# Mutations in a nanobody designed against HypA

The starting design was a nanobody modelled against a helical face and the neighbouring strands of hydrogenase maturation factor HypA from Nitrosospira multiformis. All structures and binding outcomes described here were computed, and none was measured.

Target sequence: MHEFSICQALITQVEQIAISHGALKVQSVKLRIGSLSGVELPLLEHAYPFASAGTLVEGSTLEIERAPLKVNCEACGLESEVKANLLTCRMCGSCLIRVVSGEELTLMSVELITT

Starting nanobody: QVQLVESGGGLVQAGGSLRLSCAASGLTLSTSQVAWFRRAPGKEREFVAAIRWGDGITYYADSVKGRFTISRDHAKNTVSLQMNSLRPEDTAVYYCAAAAFALGDGYDQDYAYIYWGQGTRVTVSA

Co-folded model of the target and the binder:
């Protein structure tokens, strides 16, 4: 399952950060997830407690925010927010668009318990 | 299993150019952030440049801005570092590193990267 592998890599990354700061545990992790990242949020949320078990991240809160999907139209030059299943310019309907945001998986913050 | 393999290092005269390449396997490219770090003899490892694979946003250390360009190649699954106007101070072993999740903060910290290559040596002679 891709989401479980993604969770394992996330936990490794977060634990390494926690260790570098002398943390005793991780209290929370905040992610930003783009609609075009290919990650199913319910599957990620389901995998998280299993991937974090036995690590400094165990028992931490996972907070997820969605990133809006924005495109720039190469035909008319306008930037607009679009849906992942309809990648066309809202003004002119052109399929000549360039994604400017919405593909990312970002680790926004890690809250640590140090004492 | 994630593997990062650097290539393109060598000896070059001051003012010259080199292009380093980092081949990545086992990464989910749309989520990854890739960086170059370097270690000069007798010094601590330092950040050089990073790229977010998904949207191509780049970051540079002040010491290399305007001279180095980090880029991605979707077809080859590689990240490259074009190094122009090289100086003797750029002499170092250059390492490719990757994080599973892109970083909104801390992109220049080596502890944020969980995968590392073996390094490629760059020597810039006066």
């Amino acid at each position: 399952m891709h989401e479980f592998s993604i969770c394992q890599a996330l936990i490794t990354q977060v634990e390494q950060i926690a260790i570098s700061h002398g943390a005793l545990k991780v209290q929370s992790v905040k992610l930003r997830i783009g609609s075009l990242s290919g990650v199913e949020l319910p599957l990620l949320e389901h995998a998280y407690p299993f991937a974090s078990a036995g690590t400094l991240v165990e028992g931490s809160t996972l907070e997820i925010e969605r990133a809006p999907l924005k495109v720039n139209c190469e035909a008319c030059g306008l930037e607009s927010e679009v849906k992942a299943n309809l990648l066309t310019c809202r003004m002119c309907g052109s399929c000549l668009i360039r994604v400017v945001s919405g593909e990312e998986l970002t680790l926004m913050s890690v809250e640590l318990i140090t004492t | 299993q994630v593997q990062l393999v650097e290539s393109g290092g060598g000896l070059v005269q001051a003012g010259g150019s080199l292009r380093l390449s980092c081949a990545a396997s086992g990464l989910t490219l749309s989520t990854s952030q890739v960086a170059w770090f370097r270690r000069a003899p007798g010094k601590e490892r330092e950040f050089v440049a990073a790229i977010r694979w998904g949207d191509g946003i780049t970051y540079y250390a002040d010491s290399v801005k305007g001279r180095f360009t980090i880029s991605r190649d979707h077809a080859k699954n590689t990240v490259s570092l074009q190094m122009n106007s090289l100086r003797p101070e750029d002499t170092a072993v250059y390492y490719c590193a990757a994080a599973a999740f892109a970083l909104g903060d801390g992109y220049d910290q080596d502890y944020a990267y969980i995968y590392w290559g073996q390094g490629t040596r760059v020597t810039v002679s006066a």

Residues are numbered sequentially along each chain, without an antibody numbering scheme.

The binder's third complementarity-determining loop, CDR3, supplied most of the interface. Its Phe101 lay among target Ile6, Leu10, Leu31 and Leu105, while its Ala102 formed backbone hydrogen bonds with target strand residues Leu105 and Leu107. Binder Tyr111 and Ile114 rested along the target helix, whose Gln13 and Gln16 hydrogen-bonded to the CDR3 backbone. In CDR1, Thr31 touched target Leu105, and in CDR2, Asp55 sat near the like charge of target Glu104.

## 1. Ala102Thr + Ile114Ser

Ala102Thr + Ile114Ser, both in CDR3, was predicted to destabilize the complex greatly, so the starting design remained the incumbent, the best design so far. Thr102 kept the backbone pairing and added hydrogen bonds to target Leu105 and Thr106. Ser114, however, only grazed the helix where isoleucine had covered target Ala9, Thr12 and Gln13, and binder Ala100 lost its helix contacts. Lost packing may have outweighed the new polar bonds, although neither mutation was tested alone.

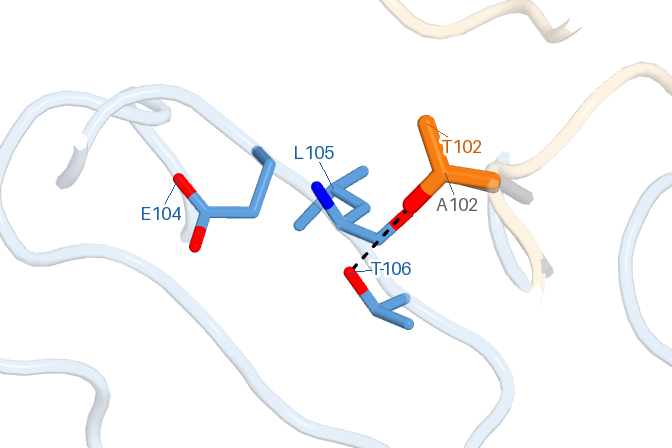
Ala102Thr is shown with target Glu104, Leu105 and Thr106, with the old side chain gray, the new one orange and target residues blue. Here and below, any dashes link polar atoms that lie close in one sampled model; the text counts only contacts that most of the models share.

## 2. Phe101Leu + Gly104Ser

The CDR3 pair Phe101Leu + Gly104Ser left predicted stability about the same and was not kept. The smaller Leu101 still reached target Leu10 and Leu105, but no longer Ile6 or Leu31. Ser104, replacing a glycine with no steady contact, hydrogen-bonded to the backbone of target Leu107 and Met108. A loss at one position may have cancelled a gain at the other.

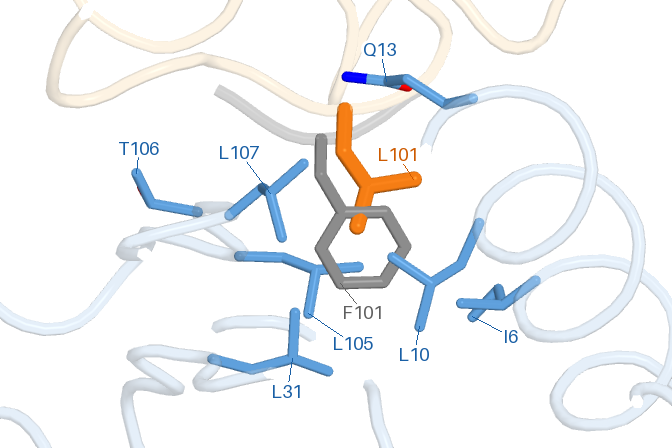
Phe101Leu is shown among target residues including Ile6, Leu10, Leu31 and Leu105.

## 3. Ala102Gly

Ala102Gly was expected to hurt, and the incumbent stayed. The backbone bonds to target Leu105 and Leu107 survived, but binder Ala100 and Ile114 both lost touch with target Ala9. Glycine's flexibility may have made this stretch of CDR3 more costly to hold against the strand.

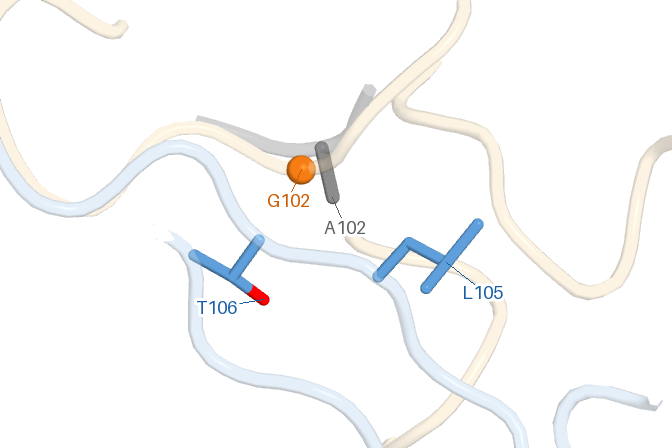
Ala102Gly is shown beside target Leu105 and Thr106.

## 4. Phe101Glu + Ala102Ile

With Phe101Glu + Ala102Ile, a large destabilization was predicted, and the mutant was discarded. It could not be placed reliably on the target, so its contacts were unknown. Burying a carboxylate in the former phenylalanine site would probably be costly, and isoleucine might crowd the strand pairing, but the two effects could not be separated.

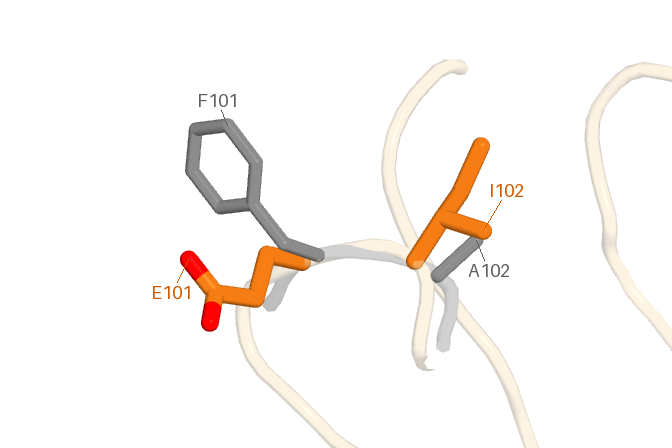
Phe101Glu + Ala102Ile is shown with the old binder superimposed on the new pose.

## 5. Tyr113Leu

Tyr113Leu, also in CDR3, was expected to hurt severely and was dropped. The tyrosine had bonded to target Gln16 only through its backbone, yet the mutant had no dependable binding pose. That contact did not explain the result; the aromatic ring may have supported the shape of the loop.

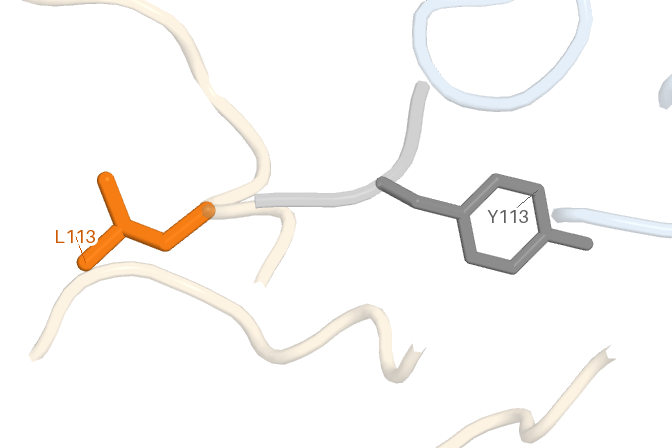
Tyr113Leu is shown with the old binder overlaid on the new pose.

## 6. Thr31Asn

In CDR1, Thr31Asn was predicted to stabilize the complex, and this mutant became the incumbent. Asn31 preserved threonine's contact with target Leu105 and added a hydrogen bond to the backbone of target Glu103. The amide's longer reach may have suited this target loop.

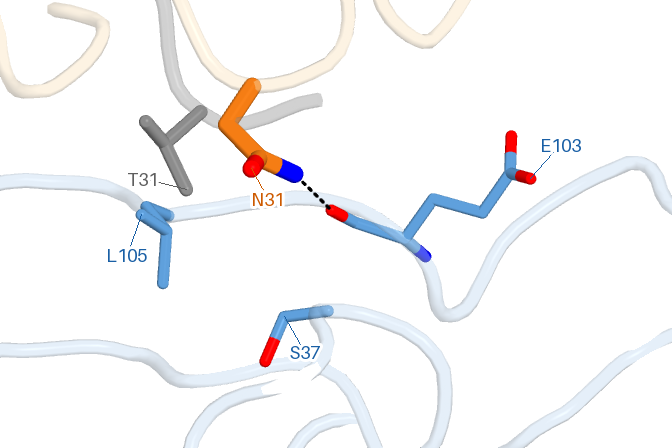
Thr31Asn is shown with target Ser37, Glu103 and Leu105.

## 7. Asn31Met

Asn31Met was expected to help further and was carried forward. Met31 gave up both the bond to target Glu103 and the packing against target Leu105, and made no persistent contact in their place. The contacts did not account for the gain, which suggested that asparagine's hydrogen bond was dispensable.

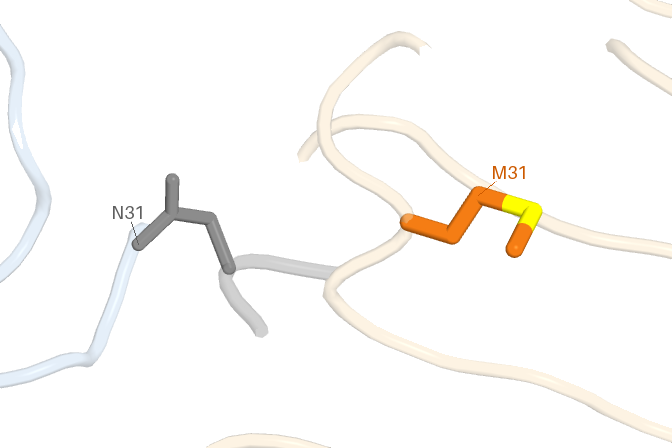
Asn31Met is shown with the old binder superimposed on the new pose.

## 8. Tyr111His

Tyr111His in CDR3 was predicted to make little difference, and tyrosine was retained. Histidine kept the backbone bond to target Gln16 and the packing against Ile17 and Ser20, trading contact with target His21 for a hydrogen bond to Ser20. Either ring appeared adequate for this end of the helix.

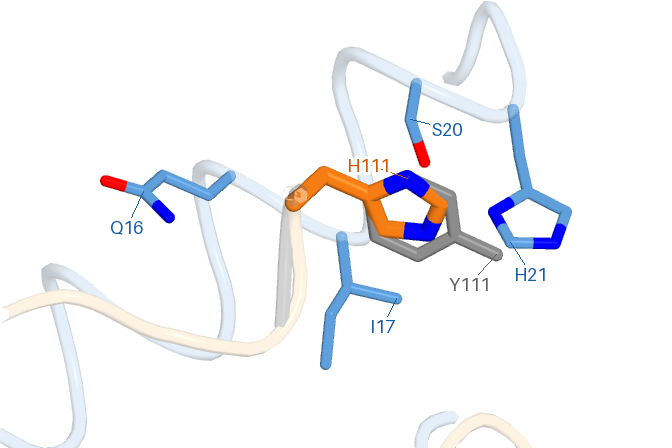
Tyr111His is shown with target Gln16, Ile17, Ser20 and His21.

## 9. Gly54Asn

The CDR2 mutation Gly54Asn was expected neither to help nor to hurt and was not adopted. Glycine had only brushed target Val100 and Glu103, whereas asparagine leaned against target Glu104. Such contact between polar groups probably offered little over their interactions with water.

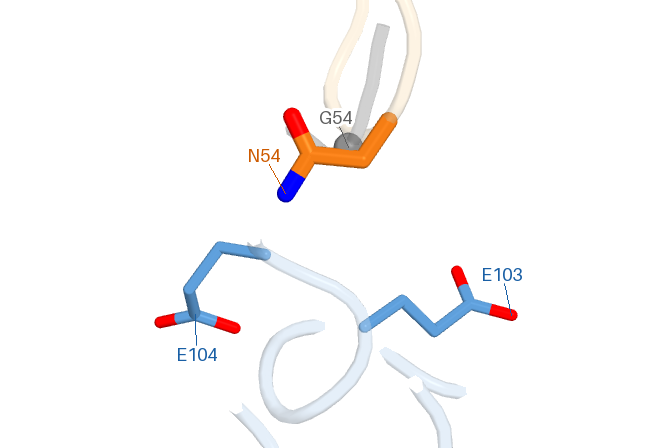
Gly54Asn is shown beside target Glu103 and Glu104.

## 10. Leu29Phe + Val34Met

For Leu29Phe + Val34Met in CDR1, predicted stability was essentially unchanged, and the incumbent stood. Neither original residue had steadily touched the target, nor did Met34, but Phe29 lay against target His2, Ser5, Ile6 and Ala9. Binder Ala100 meanwhile lost its contacts with target Ala9 and Gln13, so the gains may have been offset in CDR3.

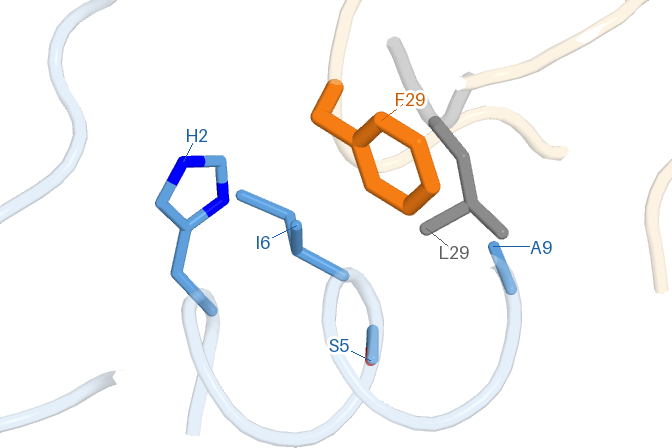
Leu29Phe is shown with target His2, Ser5, Ile6 and Ala9.

## 11. Ser32Trp

Ser32Trp in CDR1 was predicted to destabilize the complex and was rejected. Serine had sat against target Leu105, whereas tryptophan lost that contact and scarcely reached target Ala9. The indole was probably too large for the space beside the strand.

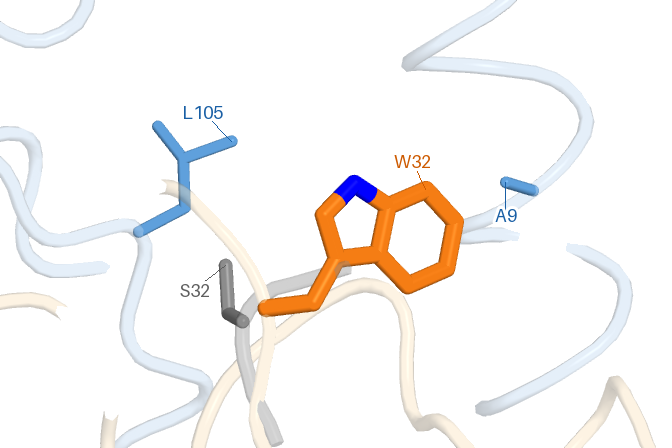
Ser32Trp is shown with target Ala9 and Leu105.

## 12. Gly104Ala + Ala112Leu

The CDR3 pair Gly104Ala + Ala112Leu was expected to help slightly, making this mutant the incumbent. Unlike glycine, Ala104 paired with the backbone of target Leu107 and touched Met108. Where alanine had only skimmed target Gln13, Leu112 bonded to it through the backbone and reached target Ile17.

The pose also shifted: binder Met31 met target Ile6 and Ala9, while binder Ala102 lost its bond to target Leu105 and binder Leu103 left target Leu107. Added nonpolar contact may have narrowly outweighed the losses, but neither mutation could be credited alone.

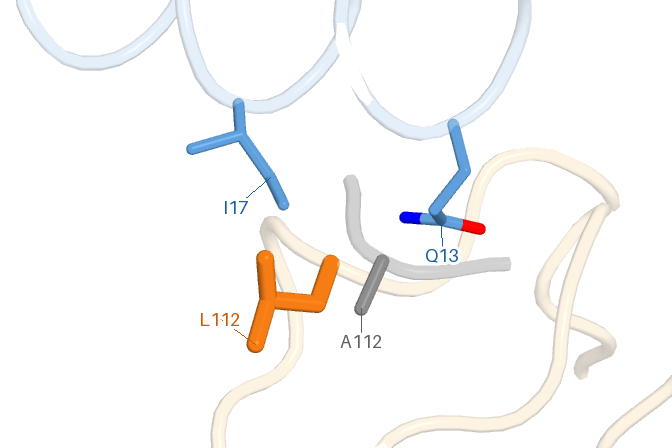
Ala112Leu is shown with target Gln13 and Ile17.

## 13. Arg52Thr

A slight destabilization was predicted for Arg52Thr in CDR2, so arginine stayed. Threonine exchanged packing against target Thr106 for a hydrogen bond to target Glu104, and binder Met31 came away from target Ile6 and Ala9 as other CDR1 contacts formed. The long arginine side chain may have helped maintain the incumbent's orientation.

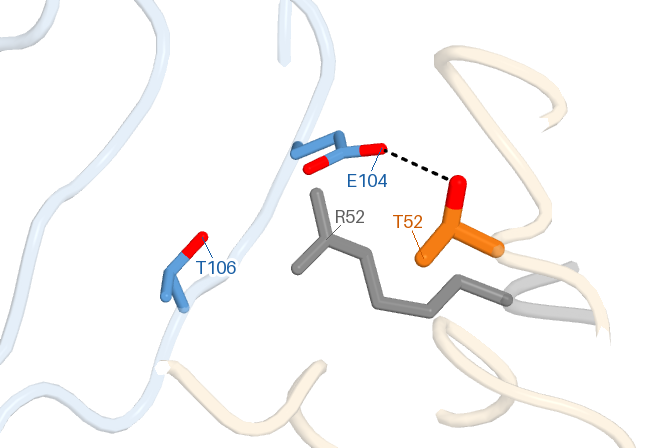
Arg52Thr is shown with target Glu104 and Thr106.

## 14. Asp105Ser + Leu112Ala

Asp105Ser + Leu112Ala in CDR3 was predicted to be roughly neutral and was not kept. Binder position 105 had no lasting target contact before or after. Ala112 lost target Ile17 but held the backbone bond to Gln13, and the earlier strand contacts of binder Ala102 and Leu103 returned. Leucine thus seemed dispensable, although the accompanying mutation left this uncertain.

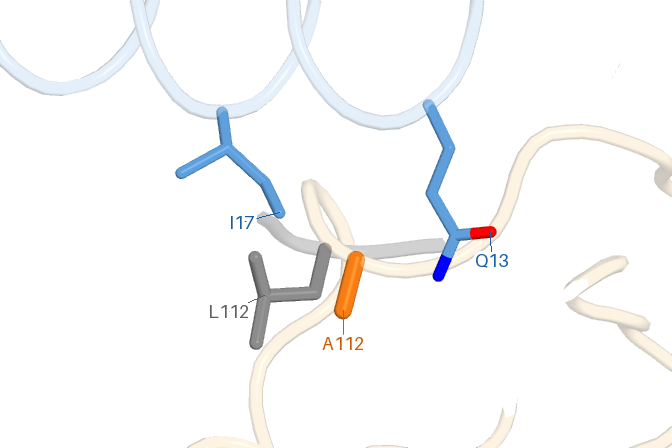
Leu112Ala is shown with target Gln13 and Ile17.

## The final design and what the target favored

The best design was mutant 12, which carried Thr31Met + Gly104Ala + Ala112Leu relative to the start. Together these mutations were predicted to stabilize the complex greatly, and the interface was modelled with confidence.

Final nanobody: QVQLVESGGGLVQAGGSLRLSCAASGLTLSMSQVAWFRRAPGKEREFVAAIRWGDGITYYADSVKGRFTISRDHAKNTVSLQMNSLRPEDTAVYYCAAAAFALADGYDQDYLYIYWGQGTRVTVSA

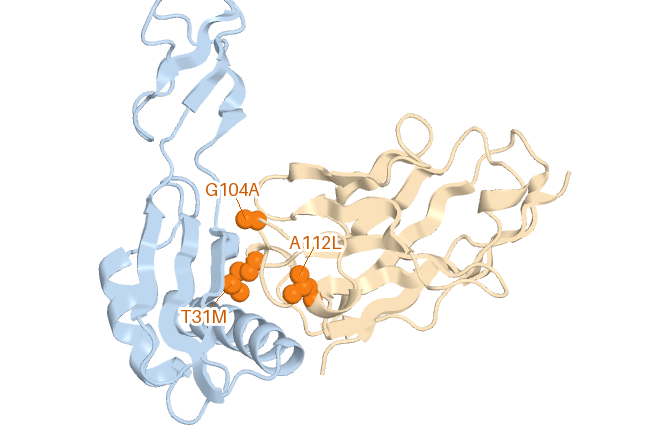
The whole final complex is shown with the target pale blue, the binder pale orange and side chains that differ from the start as orange spheres.

The predictions favored a CDR3 that gripped both the target's helix and its strand. At its centre was a large nonpolar side chain, binder Phe101, among target Ile6, Leu10, Leu31, Leu105 and Leu107; leucine was tolerated there alongside Gly104Ser. Alanines at binder positions 102 and 104 suited backbone pairing with target Leu107. Along the helix, the favored binder had a ring at 111, either tyrosine or histidine, a nonpolar isoleucine at 114, and backbone bonds to target Gln13 and Gln16, while position 112 appeared to accept leucine or alanine. Outside CDR3, the predictions preferred methionine over asparagine over threonine at 31, a small serine at 32 and, slightly, arginine at 52.

They disfavored glycine at binder position 102, tryptophan at 32 and especially leucine in place of Tyr113. A charge at 101, branched side chains at 102 and serine at 114 also looked risky, though each was seen only in a double mutant. Extra contacts from binder positions 29 and 54 brought no predicted benefit.